# Tuning a minibinder against an SprT-like protein

How can a small protein hold on to a surface that is both charged and greasy? The site in question, on an SprT-like domain-containing protein from the Microgenomates group, mixes lysines, arginines and histidines with aromatic and aliphatic side chains. Polar groups give up water when they are covered and need partners in return, while nonpolar ones need a close fit.

The target sequence, possibly one domain of the protein: MRTNLYLSKRLDSIWENRFFDVPRKNKIDIRFGRAANYRFGSIRYCYNDRSVRITINGRFQDEKYPDDIIDHTISHELCHYAHGFPTPGPRLSRYPHRGGIIDKEMTKRGLGHLITFYKSWVKAYIKSI

The starting minibinder, 84 residues long: MKTEAERAAELKRRVEEIFREVVAEGSPLALRAFWDPEDEDFVVEVSSPSGSQRLLKQDVSDADFLDYARAFIEAAEARAEAAQ

Backbone model:
């Protein structure tokens, strides 16, 4: 089973290599959350200590799932962070009409291989569960 | 420029078209496609007598989401056939 330490190491590596221009203005907490069928990750602002929490789907603790889905999910949430996501508020909002902005951001950062992986993998995943 | 309501209605119509293409007449499956104000997301739900599952759009492009929705509906129909 993958650990929260595993997530922290991957986050730091991705941030250093692909997001080095994005300052860590908040304390960052990354962890596995509950297992879910289709929500792979989330990012939220924590009012209590002004930290940011990145949560990865607890299903992905199982090592049968490829590292690339972990890396895709982390990179996706870091793009939201880089875009100055959430002002203080009770939870994240999503705009359906803004689809593809994160894919473009990841591609610009040299992470296009994770986009290619994700698009094919997610269809197989949907059929497996 | 389309409004959010117009975009949601268009997504719903296109998901309903996919459902009609994939799911056999007489199948026990039912579809709901809608904007969920609680989750602030577009949702595709497929239900059968044994239960339901939901696919959330999140920030995926409309084109990619329709591709994923097709796979989701196909998988649901396959499971419904296997259960009979």

All structures here are models, and computation alone decides whether a change strengthens binding, weakens it or leaves it alone. Each step alters the best design so far, and every substitution is in the binder. The starting design has no reliable pose on the target.

## Step 1: D67→E

What does lengthening an acidic side chain in the second helix do? D67→E is predicted to be deleterious. Glutamate keeps the charge and adds one carbon, but neither version docks reliably, so contacts cannot explain the drop.

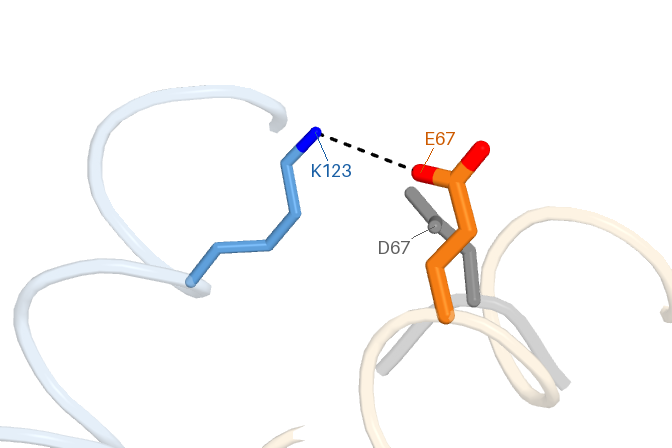
D67→E near the target's K123, with the old side chain gray, the new one orange and target residues blue. The close-ups each come from a single predicted structure, whose polar contacts are dashed; the text follows the consensus of the predictions, so the two can differ.

## Step 2: Y68→R and A71→W

What if the same helix trades a ring for a charge with Y68→R and gains a large ring with A71→W? The pair ranks lower. The pose stays uncertain, and the two effects cannot be separated.

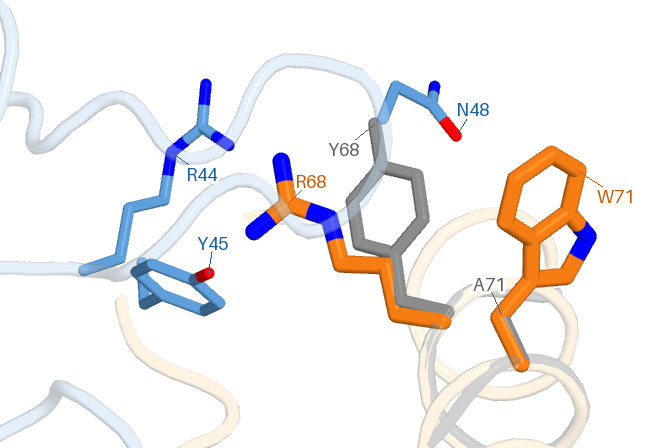
Y68→R and A71→W near the target's R44, Y45 and N48, with the old binder laid onto the new pose.

## Step 3: P37→F and D41→V

How do P37→F in a loop and D41→V in the second strand fare together? The prediction is deleterious. They remove a rigid proline and a negative charge, and the added nonpolar surface yields no dependable interface.

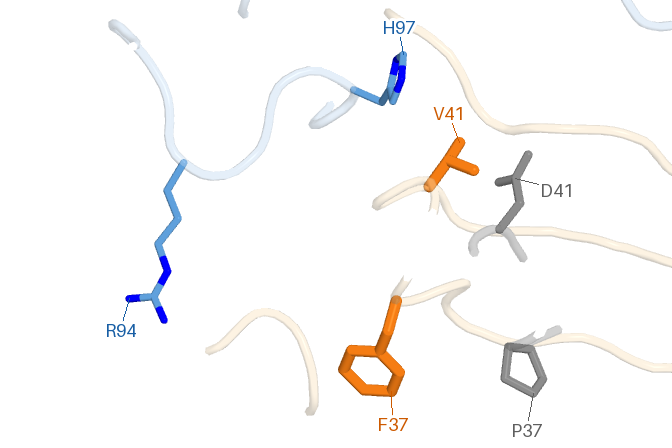
D41→V and P37→F beside the target's R94 and H97.

## Step 4: A71→R

Does the second helix suit a long, positive side chain at position 71? A71→R ranks lower. Arginine could be unwelcome near a lysine-rich surface, but without a settled pose that is only a guess.

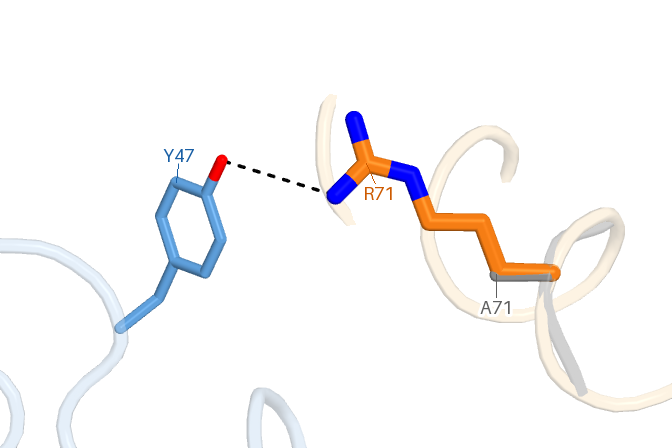
A71→R near the target's Y47, with the old binder laid onto the new pose.

## Step 5: R54→Q

What happens when the third strand loses a positive charge? R54→Q is predicted to be deleterious. Glutamine is shorter and uncharged, though still polar, and no trustworthy contacts show why that matters.

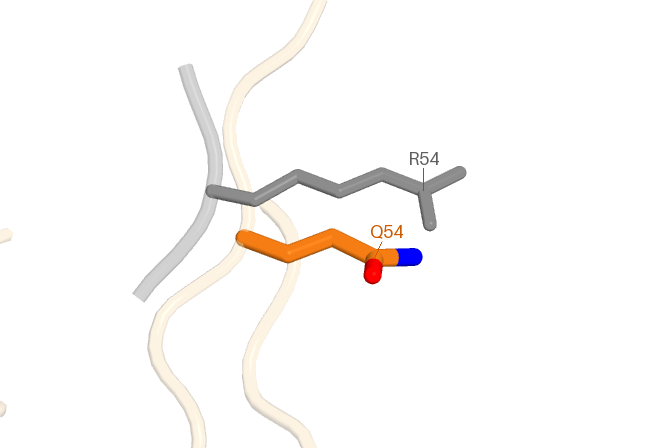
R54→Q, with no target residue close enough to be drawn.

## Step 6: F72→S

Can a small hydroxyl side chain stand in for a ring in the second helix? With F72→S, the design ranks lower. Serine offers far less nonpolar surface and forms helices less readily, though the uncertain docking leaves the cause open.

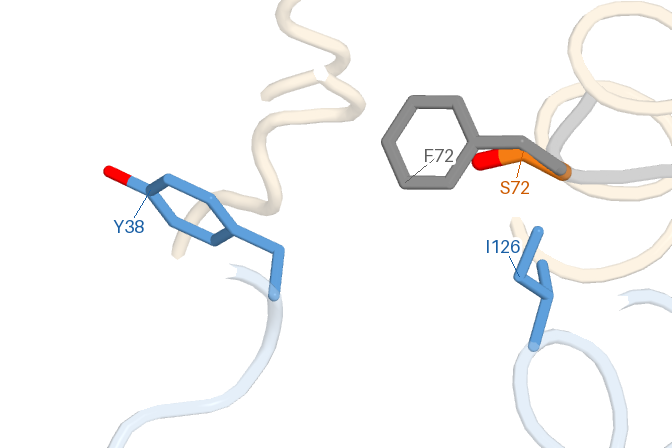
F72→S beside the target's Y38 and I126.

## Step 7: E38→D and Q58→K

What comes of two loop changes, E38→D to shorten an acid and Q58→K to add a positive charge? Together they are predicted to be deleterious. The binder remains poorly placed, and neither can be singled out.

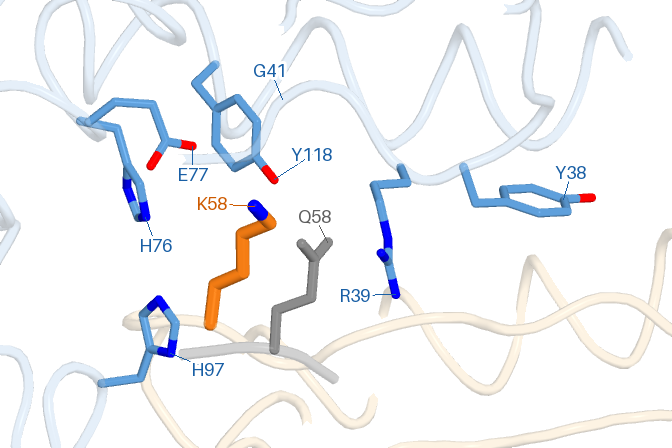
Q58→K among target residues including Y38, R39, H76 and E77.

## Step 8: F72→Y and R79→L

How does the second helix take an added hydroxyl from F72→Y and a nonpolar side chain from R79→L? This variant ranks lower, again without a credible pose. Both replacements of F72 have lost ground, but here R79→L may be responsible.

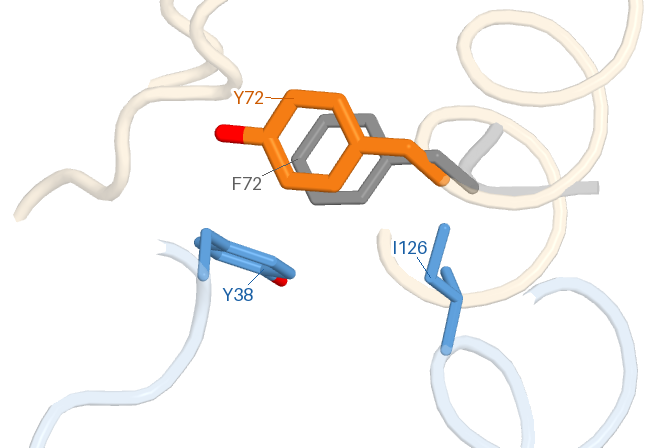
F72→Y beside the target's Y38 and I126.

## Step 9: Q58→F

Would an aromatic ring suit loop position 58? Q58→F is deleterious in the prediction. Phenylalanine gives up the amide's ability to make hydrogen bonds, and no firm packing appears in exchange.

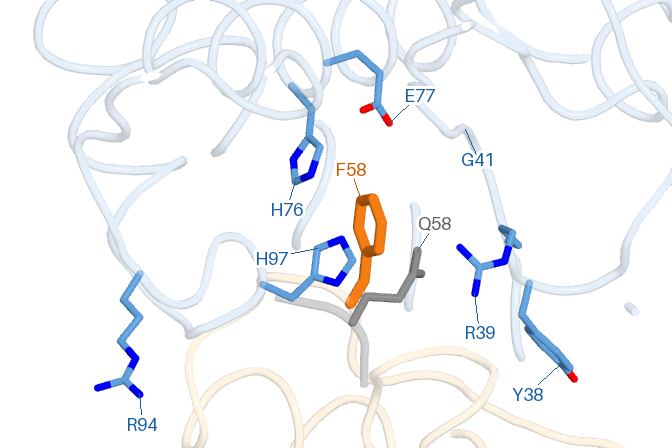
Q58→F among target residues including Y38, R39, H76 and H97.

## Step 10: E38→L and A71→K

What if E38→L removes a loop acid while A71→K adds a base to the second helix? The combination ranks lower. Both make the binder more positive, which might suit a basic site poorly, but the placement is too doubtful to tell.

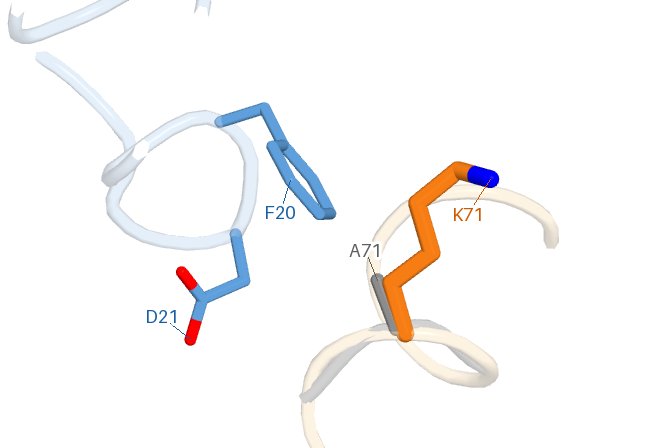
A71→K near the target's F20 and D21, with the old binder laid onto the new pose.

## Step 11: R54→F

How does a ring compare with arginine in the third strand? R54→F is predicted to be deleterious, with no stable interface to inspect. Arginine has now outranked both a polar and an aromatic replacement, so simply removing this positive charge does not seem to help.

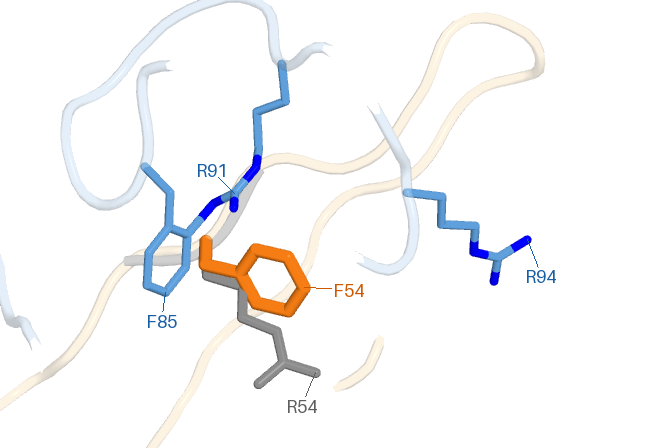
R54→F near the target's F85, R91 and R94, with the old binder laid onto the new pose.

## Step 12: D59→H

Can histidine take over from a loop aspartate? D59→H ranks lower. A compact negative group becomes a larger, mostly uncharged ring, but neither has an identifiable partner in these uncertain models.

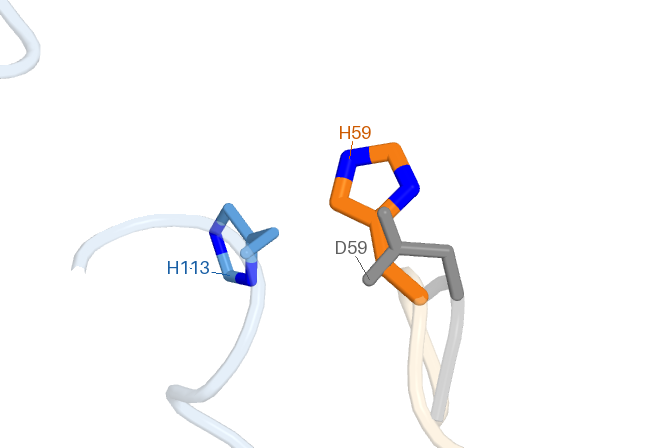
D59→H near the target's H113, with the old binder laid onto the new pose.

## Step 13: A75→Y

What does extra bulk do farther along the second helix? The predicted effect of A75→Y is deleterious. Tyrosine needs much more room than alanine, though there is no reliable complex in which to judge its fit.

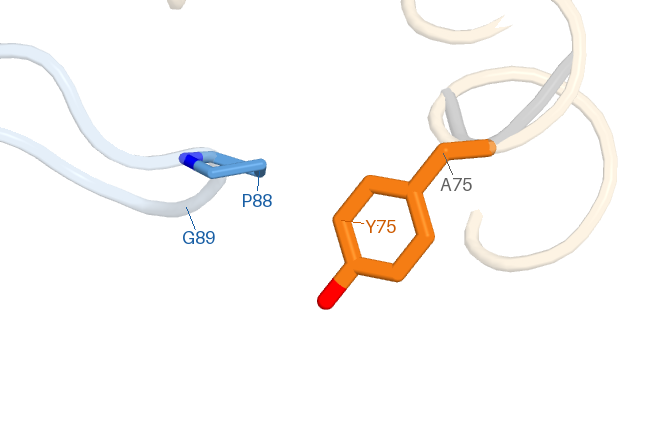
A75→Y near the target's P88 and G89, with the old binder laid onto the new pose.

## Step 14: D67→H

What about a ring in place of the acid at helix position 67? D67→H ranks lower, and docking remains unresolved. Since the charge-preserving glutamate also lost, charge alone cannot explain both results. The starting design is still the best so far.

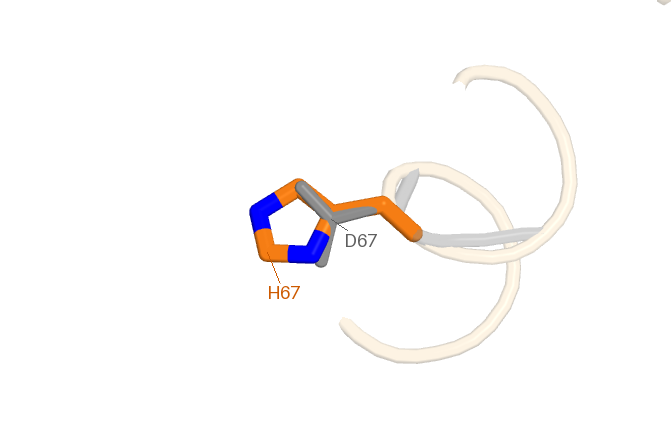
D67→H, with the old binder laid onto the new pose and no target residue close enough to be drawn.

## Step 15: D39→E

What does one more carbon do for the loop acid at position 39? D39→E is predicted to be beneficial and is carried forward. With aspartate there was no reliable pose. Now the binder's E39 forms a salt bridge with the target's R39, and its backbone makes a hydrogen bond to the same arginine.

The charge is unchanged, so the likely difference is reach: glutamate may meet the arginine from a position where aspartate falls short.

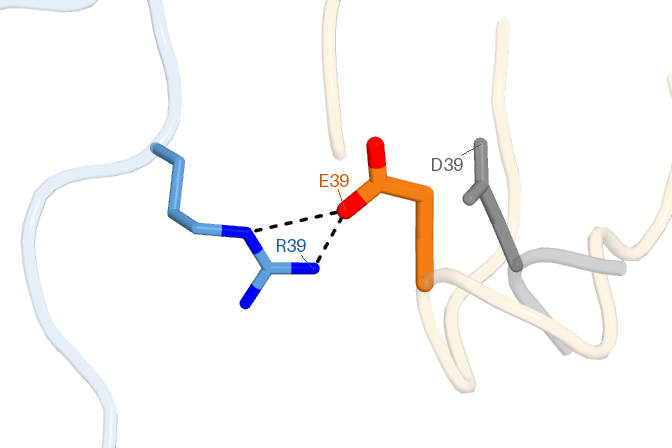
D39→E beside the target's R39.

## Step 16: A71→V

How does a small, branched side chain fare at helix position 71? A71→V ranks far higher and joins E39 in the best design so far. Alanine only grazed the target's I126, whereas valine rests against its K123, I126 and K127. Elsewhere, the binder's D59 gains a hydrogen bond to the target's H76, and the binder's D67 stops packing against the target's K123.

Lysine has a hydrocarbon stem beneath its charge, so two lysines and an isoleucine can form a nonpolar seat that valine plausibly fills. Tryptophan, arginine and lysine may have been too large, but they were tried without E39, and only arginine was tried alone.

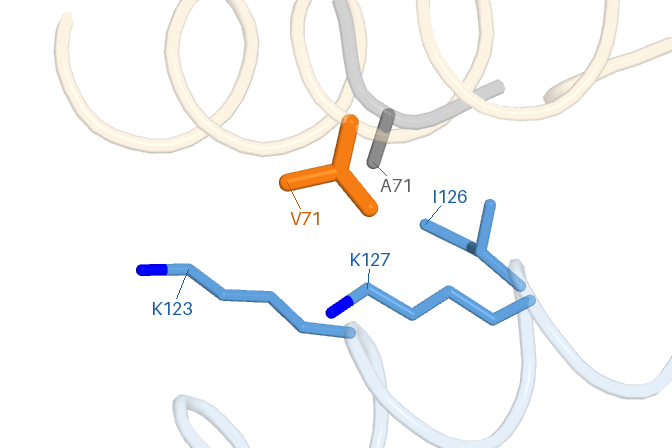
A71→V beside the target's K123, I126 and K127.

## Step 17: L56→M and D59→Y

What follows when one loop receives a more flexible side chain from L56→M and a ring from D59→Y? The pair is predicted to be strongly deleterious and is dropped. Before, the binder's L56 lay against the target's R39, while its D59 packed against the target's H76 and made hydrogen bonds to both H76 and H80. Afterward, the binder has no dependable pose.

A compact carboxylate can accept hydrogen bonds from two histidines in a way tyrosine would struggle to copy. That makes D59→Y a suspect, consistent with the lower rank of D59→H, but methionine may share the blame.

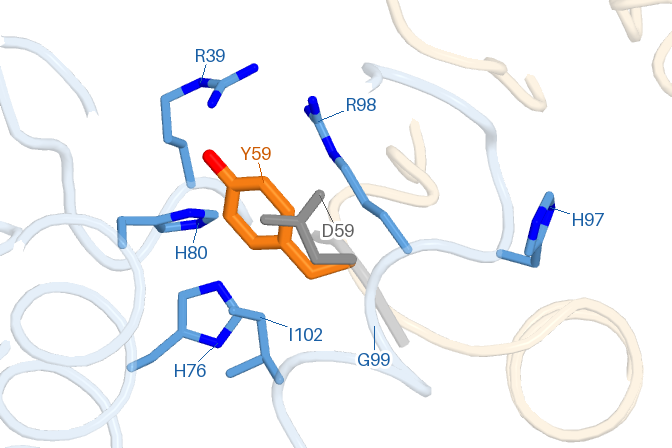
D59→Y among target residues including R39, H76, H80 and H97.

## Step 18: D67→E

How does glutamate at helix position 67 behave with E39 and V71 present? This time D67→E is predicted to be neutral, so aspartate stays. Both acids form a salt bridge with the target's K123. Glutamate also packs against that lysine, but the binder's Y68 loses its contact with the target's K119, and the two effects may cancel.

The same substitution ranked lower in step 1, so its effect depends on the rest of the design.

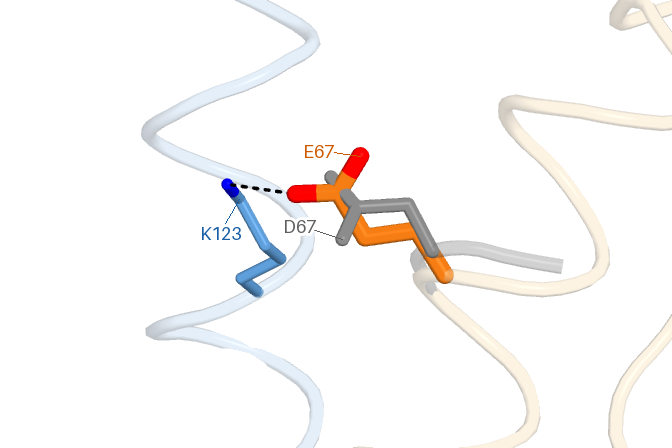
D67→E beside the target's K123.

## Step 19: L56→P and F65→Y

What happens when L56→P stiffens a loop and F65→Y adds a hydroxyl in the second helix? The pair ranks higher, and both are kept. Leucine touched the target's R39, while proline, in a shifted pose, sits against the target's F40 and I129. Neither ring at position 65 makes lasting contact with the target.

The binder's Q58 gives up its packing against the target's F40 and its hydrogen bonds to the backbones of Y38 and F40. In exchange, the binder's K57 packs against the target's Y38 and pairs with it backbone to backbone, and the binder's D41 also makes a hydrogen bond to that tyrosine. Proline may hold the loop in a shape that suits this arrangement, although a contribution from Y65 cannot be excluded.

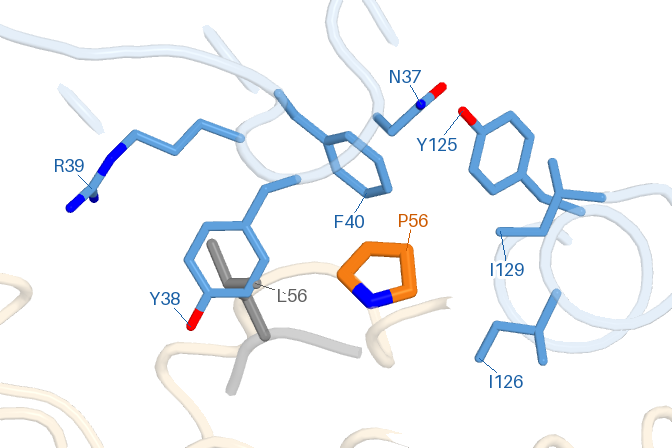
L56→P among target residues including Y38, R39, F40 and I129.

## The resulting design

The best design overall carries D39→E, L56→P, F65→Y and A71→V. It ranks far higher than the start, and its interface is predicted with confidence.

Its sequence: MKTEAERAAELKRRVEEIFREVVAEGSPLALRAFWDPEEEDFVVEVSSPSGSQRLPKQDVSDADYLDYARVFIEAAEARAEAAQ

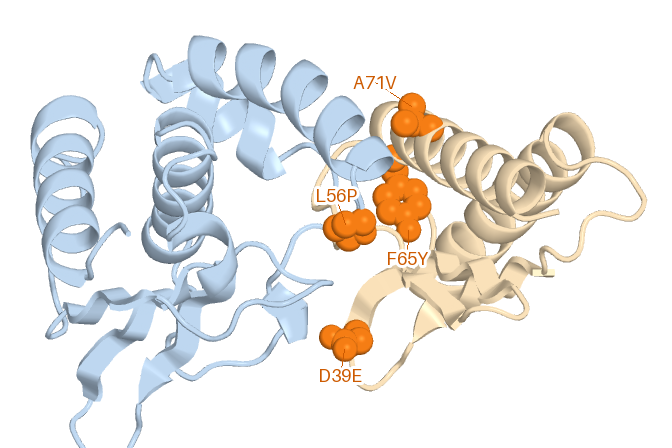
The whole final complex, with the target pale blue, the binder pale orange and the side chains that differ from the start as orange spheres.

## What this target wants from a binder

The predictions favor acids placed at the target's basic groups and histidines. Binder position 39 prefers glutamate, which reaches the target's R39, and D59 bonds to the target's H76 and H80. Either acid at position 67 pairs with the target's K123. The binder's D64 pairs with the target's K119, though it also lies near the like-charged D103.

They also favor close nonpolar packing around the target's I126, supplied by the binder's L55, Y68, V71 and F72. Valine at 71 has the clearest support, and A75 extends the patch to the target's K127.

In the preferred loop arrangement, the binder's P56 meets the target's F40 and I129, and its D41, R54 and K57 surround the target's Y38. The binder's Q53 and Q58 add hydrogen bonds to the target's I129 backbone and Y118, respectively.

The predictions discourage rings at binder position 59. More tentatively, since the evidence comes from designs without reliable poses, they disfavor large or positive side chains at 71, tyrosine at 75, and replacing R54, Q58 or F72.